The binder covers a surface made mostly of loops, bordered by short stretches of helix and strand, on a translation initiation inhibitor from Pseudomonadota.

Target sequence: MNGFERATREPVRRHDFDDGDHAQGPQSGDRLLASGGVLPFLVGATVPAGRPLLLLSGHTPPVIDRNAPADSIAAFGDTHAQTDGCLRELERSLQRLGLEMGDLVQLRVYVVGDPALGGRMDNEGFSRAYARWFGTPEQPHRVARTRVQVAGLVNPGWLVEIEAIAAA

The starting binder, an 81-residue miniprotein: SDKVLRFFFSVDLDNGTIKAAVFEKDKKDGDLTLVDSDPKIEIKKYDEKKNIVSLTVKYKDKDGKKKEAEFEVDLDRDNQN

The two are predicted to dock like this:
Amino acid sequence: MNGFERATREPVRRHDFDDGDHAQGPQSGDRLLASGGVLPFLVGATVPAGRPLLLLSGHTPPVIDRNAPADSIAAFGDTHAQTDGCLRELERSLQRLGLEMGDLVQLRVYVVGDPALGGRMDNEGFSRAYARWFGTPEQPHRVARTRVQVAGLVNPGWLVEIEAIAAA
Amino acid sequence: SDKVLRFFFSVDLDNGTIKAAVFEKDKKDGDLTLVDSDPKIEIKKYDEKKNIVSLTVKYKDKDGKKKEAEFEVDLDRDNQN
């Protein structure tokens, strides 16, 4: 997609949980939020009728250590590394289709508990990776998001798989 | 105007740092325009029981004027969805 085609698309509307009604200026617009500002995900996104939906297959993490057993966590890294890897692979898929990460409207995140954490999800590792890709100066858009713990993924070494929807 | 500010926070627990970015959101279509990519953060206090940090964001608005805003950031805010 060229820059003219991108600029002429009807915008996706992104709905926050809090209304984020901070006005400019310290006395009129600044308020303390119980949750500490906006959440890193949306209530939802409204895609206008003229924009197709792209429904993407789940993305799994790439191998980062070829010397580790191919079905081990070590081959793919911890939850932080695997989340970043999944998102990078997702970006590559979007780019091959003429899209970018800012075109995403929804993520579904499947997380396996980490044995090093007593079988709990590494939520901190996920959040650190996610925050590098969404709500940043380089990519300011956030998405509707569901994250669930699952008993396992197809490869026993996978801790993360990410399913996505984009507006094309 | 029909525009409001949005303050996005990211927390790096390994380094014990909090970063922010300031955007302007257009109420009509929700588009975000960057206002300040690296505002200064001043920590005021930490409520250990609630895991909430009280802080001041010192940023420059789109006209370059220095501004401040106060927030409570829930460090557990990304423990859902």
């Amino acid at each position: 997609m060229n820059g003219f085609e991108r600029a002429t698309r009807e915008p996706v509307r992104r709905h926050d949980f809090d209304d984020g009604d901070h006005a400019q200026g310290p006395q009129s617009g600044d308020r303390l939020l119980a949750s500490g500002g906006v959440l890193p995900f949306l209530v939802g996104a409204t895609v206008p009728a003229g924009r197709p939906l792209l429904l993407l297959s789940g993305h799994t993490p790439p191998v980062i250590d070829r010397n580790a057993p191919a079905d081990s966590i070590a081959a793919f890294g911890d939850t932080h590394a695997q989340t970043d890897g999944c998102l990078r692979e997702l970006e590559r898929s979007l780019q091959r289709l003429g899209l970018e990460m800012g075109d995403l409207v929804q993520l579904r995140v499947y997380v396996v508990g980490d044995p090093a954490l007593g079988g709990r999800m590494d939520n901190e590792g996920f959040s650190r990776a996610y925050a590098r890709w969404f709500g940043t100066p380089e990519q300011p858009h956030r998405v509707a998001r569901t994250r669930v713990q699952v008993a396992g993924l197809v490869n026993p070494g996978w801790l993360v798989e990410i399913e996505a929807i984009a507006a094309a | 105007s029909d525009k409001v500010l949005r303050f996005f926070f990211s927390v790096d627990l390994d380094n014990g740092t909090i970063k922010a970015a300031v955007f302007e959101k257009d109420k009509k279509d929700g588009d975000l325009t960057l206002v300040d990519s690296d505002p200064k953060i001043e920590i005021k206090k930490y409520d250990e029981k609630k895991n909430i940090v009280s802080l001041t964001v010192k940023y420059k608005d789109k006209d370059g004027k220095k501004k401040e805003a106060e927030f409570e950031v829930d460090l557990d805010r990304d423990n859902q969805n």

All structures and outcomes here come from computation, and none has been measured. Each variant makes one or more swaps in the binder and is compared with the incumbent, the best design up to that point.

What does Asp29→Ser/Glu70→Asp do to the starting design? The pair is predicted to diminish binding and is dropped. The binder's loop residue Asp29 rests on target Pro11, while Glu70, in strand 6, only grazes target Arg31 and Leu32. The variant has no reliable pose, so neither swap can be singled out.

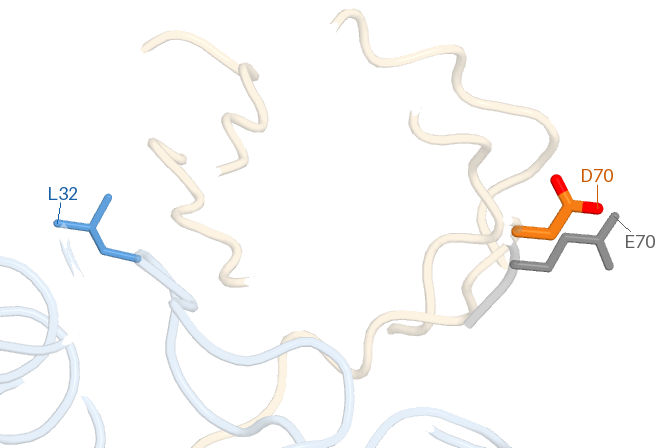
Glu70→Asp beside target Leu32, with the old side chain gray, the new one orange and the target blue. Throughout, dashed lines are the polar contacts of just the one model drawn; only those that persist from model to model count as bonds in the text.

How does Arg6→Val fare in strand 1? It is disfavored by the calculation, and the starting design stays. Arginine forms a salt bridge with target Asp16 and lies against target Val38. Valine is short and uncharged, so losing the bridge is a plausible cause, though the variant cannot be placed with confidence.

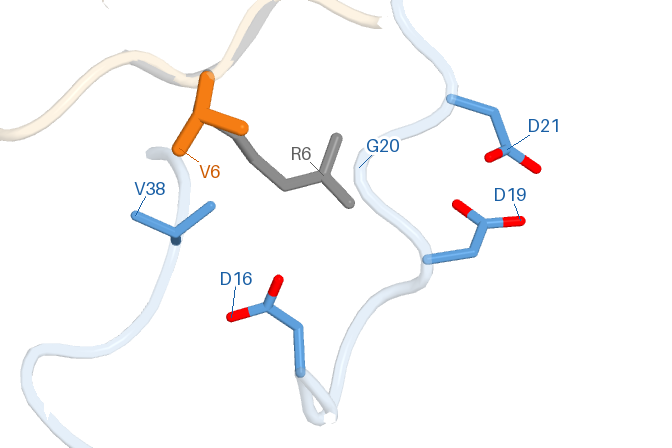
Arg6→Val laid onto the earlier design's pose, near target Asp16, Asp19 and Val38.

What comes of Phe23→Tyr in strand 2? The swap is predicted to boost binding and makes a new incumbent. Phenylalanine lies on target Thr136, Pro137 and Pro140. Tyrosine keeps a ring against Pro140 and hydrogen-bonds to the backbone of Pro137, which suggests that its hydroxyl suits this loop. The pose also shifts: binder Glu72 trades backbone pairing with target Gly36 for pairing with Leu32 and gains a salt bridge to target Arg31.

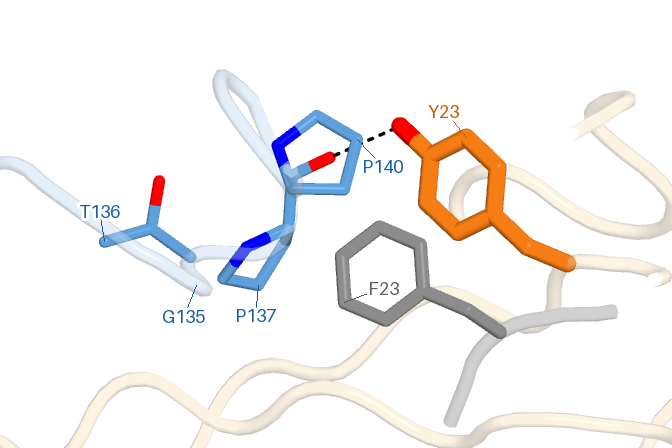
Phe23→Tyr with target Thr136, Pro137 and Pro140.

What about Phe8→Val/Lys25→Tyr, in strands 1 and 2? Predicted binding is about the same, so the incumbent stands. Phe8 covers target Gly135, Thr136 and Pro140, whereas the smaller valine meets Thr136 and Pro137. Lys25 gives up salt bridges to target Asp16 and Asp19, while tyrosine hydrogen-bonds to Asp16 and leans on target Leu33. The pose shifts, and new contacts from binder Val4 and Leu5 may offset the lost charge pairs.

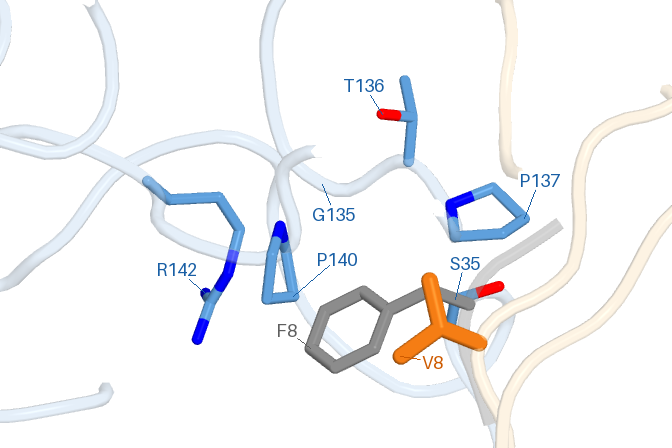
Phe8→Val with target Gly135, Thr136, Pro137 and Pro140.

Does Gln80→His, in the binder's tail, make a difference? The calculation shows no real preference, and glutamine stays. Both residues rest on target Phe41 and use their backbone to hydrogen-bond with target Arg145 and Arg147, bonds that need no particular side chain.

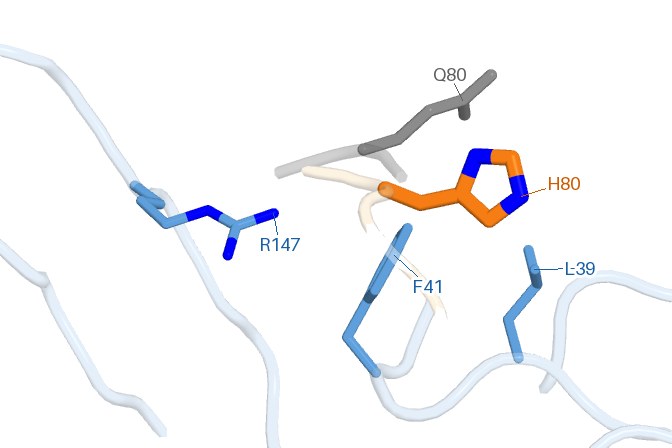
Gln80→His with target Phe41 and Arg147.

And Asp78→Ser, nearby in the tail? This is a predicted loss, and aspartate is retained. Asp78 forms salt bridges with target Arg145 and Arg147, hydrogen-bonds to target Ser127 and sits against target Pro40. Serine merely brushes Ser127. Despite small gains elsewhere, this arginine-lined spot appears to need the negative charge.

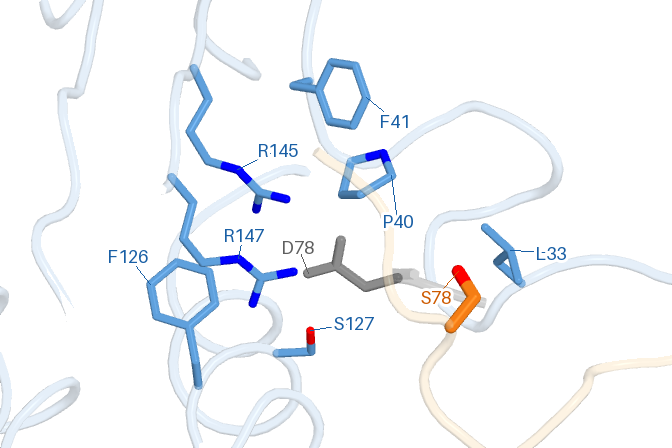
Asp78→Ser with target Pro40, Ser127, Arg145 and Arg147.

Where does Tyr23→Ala/Ala69→Tyr lead? The modelled interface deteriorates sharply, and the variant is discarded. Alanine removes the ring and hydroxyl that engage target Pro140 and Pro137, while tyrosine adds bulk in strand 6, where Ala69 scarcely reaches target Pro26. Either could be responsible, and there is no dependable pose to tell them apart.

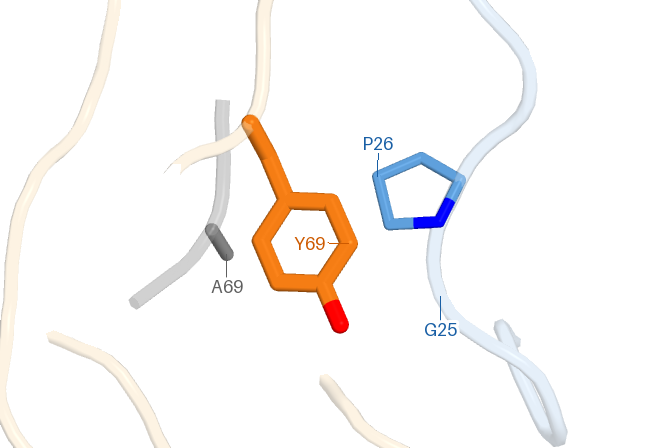
Ala69→Tyr with target Gly25 and Pro26.

What is the effect of Tyr59→Arg in strand 5? Expected affinity hardly moves, and the swap is not kept. Neither side chain makes steady contact with the target, which probably explains the indifference.

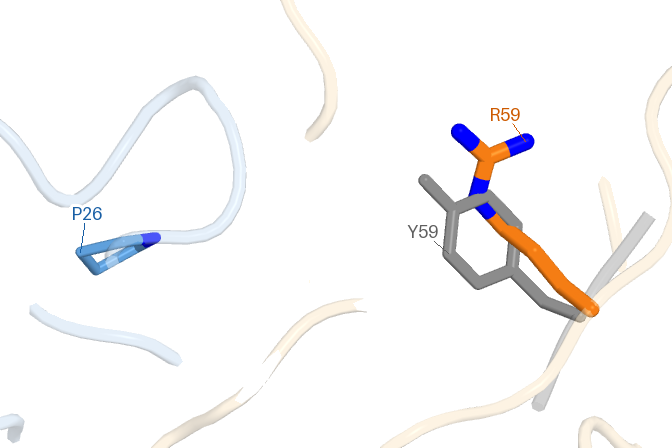
Tyr59→Arg with target Pro26.

How does Ala21→Met/Val73→Tyr compare? It is level with the incumbent in the calculation and is set aside. In strand 2, methionine keeps alanine's contact with target Pro137 and extends to Glu138. In strand 6, valine touches target Ala34, while tyrosine touches Gly36. The extra bulk is accommodated, but binder Glu72 loses its backbone pairing with target Leu32.

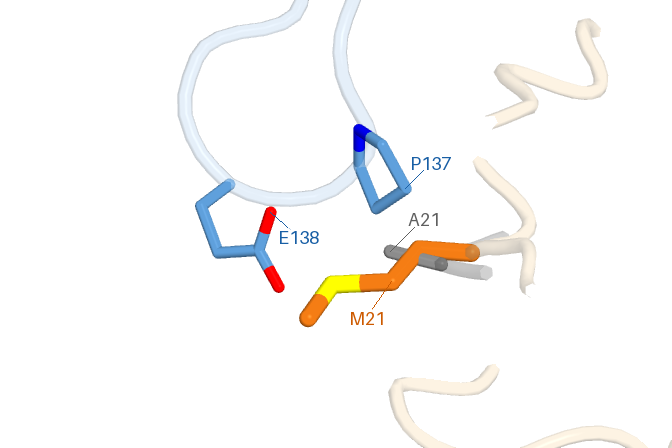
Ala21→Met with target Pro137 and Glu138.

What happens with Phe8→Asn/Glu48→Lys? Predicted binding holds steady, and the incumbent remains. Asparagine still touches target Gly135 and Thr136 but loses Pro140, instead hydrogen-bonding to the Thr136 backbone and target Arg142. Polar bonds seem able to stand in for the ring's packing. Binder position 48, in a loop, has no lasting target contact with either charge.

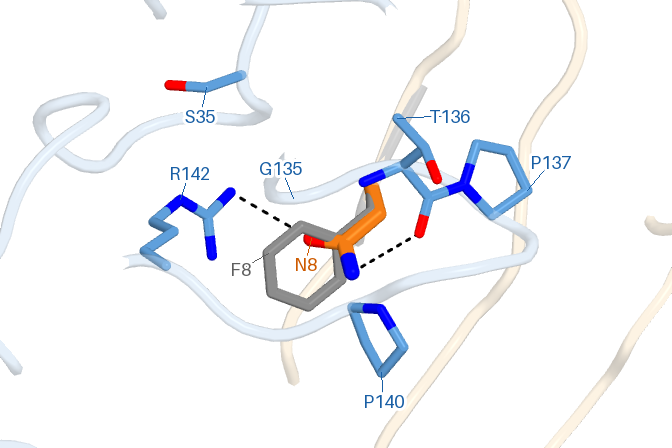
Phe8→Asn with target Gly135, Thr136, Pro140 and Arg142.

What does Ala21→Leu/Lys44→Asn bring? The pair is expected to reduce affinity greatly and is dropped. Ala21 sits against target Pro137, while Lys44, in strand 4, has no steady partner on the target. Branched leucine might crowd a spot that accepted flexible methionine, but with paired swaps and no trustworthy pose, that is only a guess.

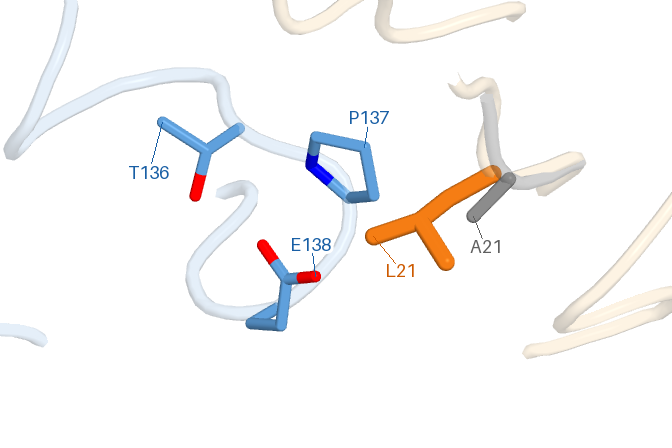
Ala21→Leu laid onto the earlier design's pose, by target Thr136, Pro137 and Glu138.

How about Leu32→Ile in the binder's strand 3? The calculation finds little difference, so leucine stays. Isoleucine keeps the contact with target Pro140 and adds His141, and either hydrophobic shape seems adequate.

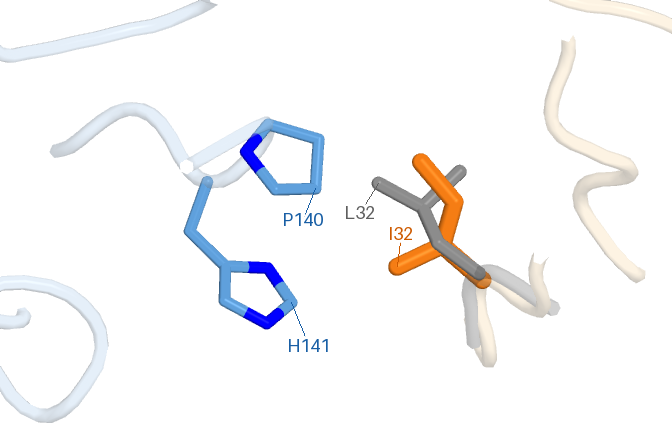
Binder Leu32→Ile with target Pro140 and His141.

What follows from Glu72→Asp/Gln80→Gly? The modelled interface improves, and both swaps enter the incumbent. In strand 6, aspartate gives up glutamate's salt bridge to target Arg31, but its backbone now pairs with target Asp30 as well as Leu32. In the tail, glycine loses target Phe41 and Arg145 while keeping a backbone bond to Arg147. An unfavorable approach between binder Asp76 and target Glu124 also disappears, although it did so in earlier neutral variants too. The longer backbone pairing may help, but neither swap can take the credit alone.

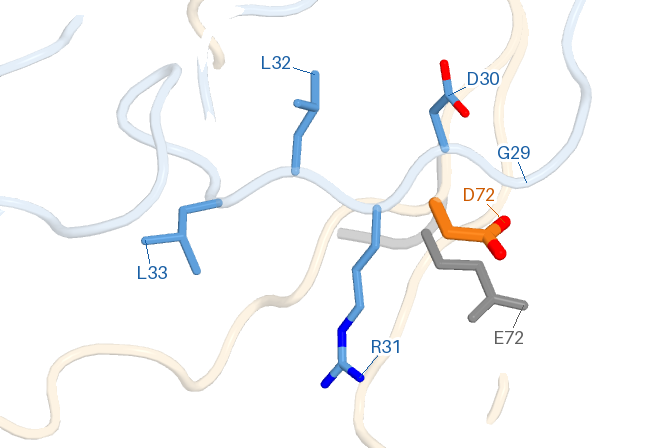
Glu72→Asp with target Asp30, Arg31 and Leu32.

How does Lys25→Tyr behave on its own? It is predicted to diminish binding, and lysine is kept. The salt bridge to target Asp16 gives way to a hydrogen bond with the backbone of target Arg14, apparently a poorer exchange. The same swap was tolerated alongside Phe8→Val, so its cost seems to depend on the surrounding sequence and pose.

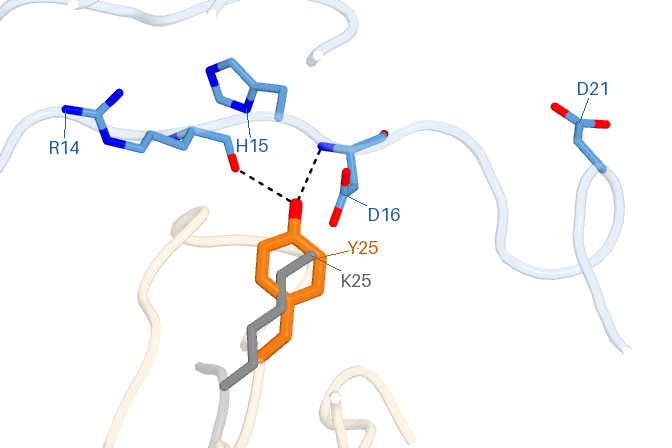
Lys25→Tyr with target Arg14 and Asp16.

And Glu70→Asp by itself? Expected affinity is essentially unchanged, and the incumbent stands. Glutamate skims the target loop from Gln27 to Asp30, and aspartate skims Pro26 and Gly29. This hints that Asp29→Ser contributed to the earlier paired loss, though the binder has changed since.

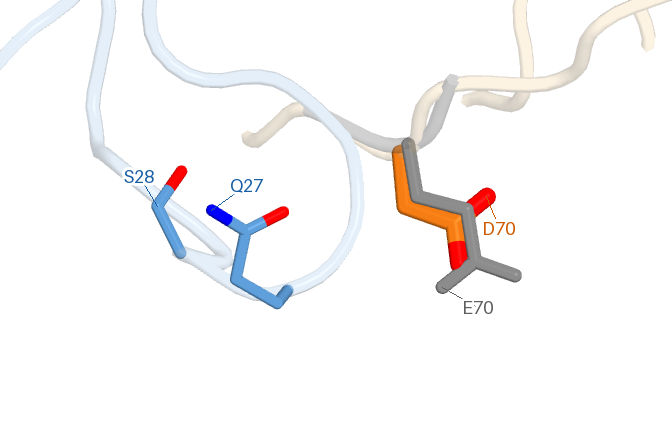
Glu70→Asp with target Gln27 and Ser28.

What results from Asp29→Thr/Glu70→Ile? The pair is expected to enhance affinity and is adopted. Threonine keeps aspartate's contact with target Arg13 and adds backbone pairing with Arg14. Ile70 replaces a glancing contact with backbone hydrogen bonds to target Ser28 and Gly29. Binder Val4, Phe7 and Ala69 also settle against that target loop, while binder Arg6 loses its bridge to target Asp16. Both new residues are beta-branched and may encourage an extended backbone suited to pairing, but their separate effects are unknown.

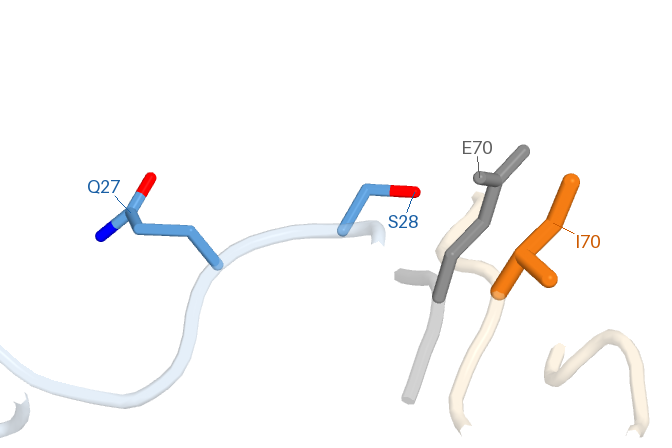
Glu70→Ile with target Gln27 and Ser28.

Which design comes out best overall? The one carrying Phe23→Tyr/Asp29→Thr/Glu70→Ile/Glu72→Asp/Gln80→Gly has a confidently modelled interface and a large predicted gain over the start.

Final sequence: SDKVLRFFFSVDLDNGTIKAAVYEKDKKTGDLTLVDSDPKIEIKKYDEKKNIVSLTVKYKDKDGKKKEAIFDVDLDRDNGN

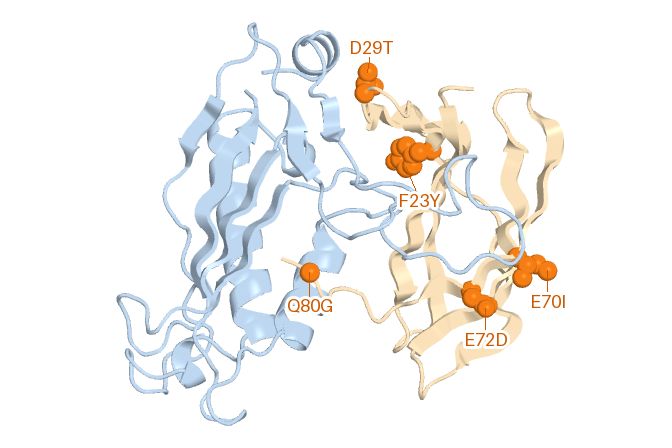
The final complex, with the target pale blue, the binder pale orange and the side chains that differ from the start as orange spheres.

So what does this target want from a binder? The predictions favor an acidic side chain at binder position 78, facing target Arg145 and Arg147, and tyrosine at 23, packing on target Pro140 and bonding to the Pro137 backbone. They favor basic residues at binder positions 6 and 25, near target Asp16 and Asp19. They also favor backbone pairing, from binder Ile70, Asp72 and Asp74 to the target stretch from Ser28 to Leu32, and from binder Thr29 to target Arg14, although the swaps involved were favored only in pairs.

Binder positions 8, 32 and 80 appear to accept some variety, and changes at 48 and 59, which lack steady contact, offer no evident benefit. The calculations argue against removing the charge at 78 or 6, or at 25 in isolation. They also warn against the pairs Tyr23→Ala/Ala69→Tyr, Ala21→Leu/Lys44→Asn and Asp29→Ser/Glu70→Asp.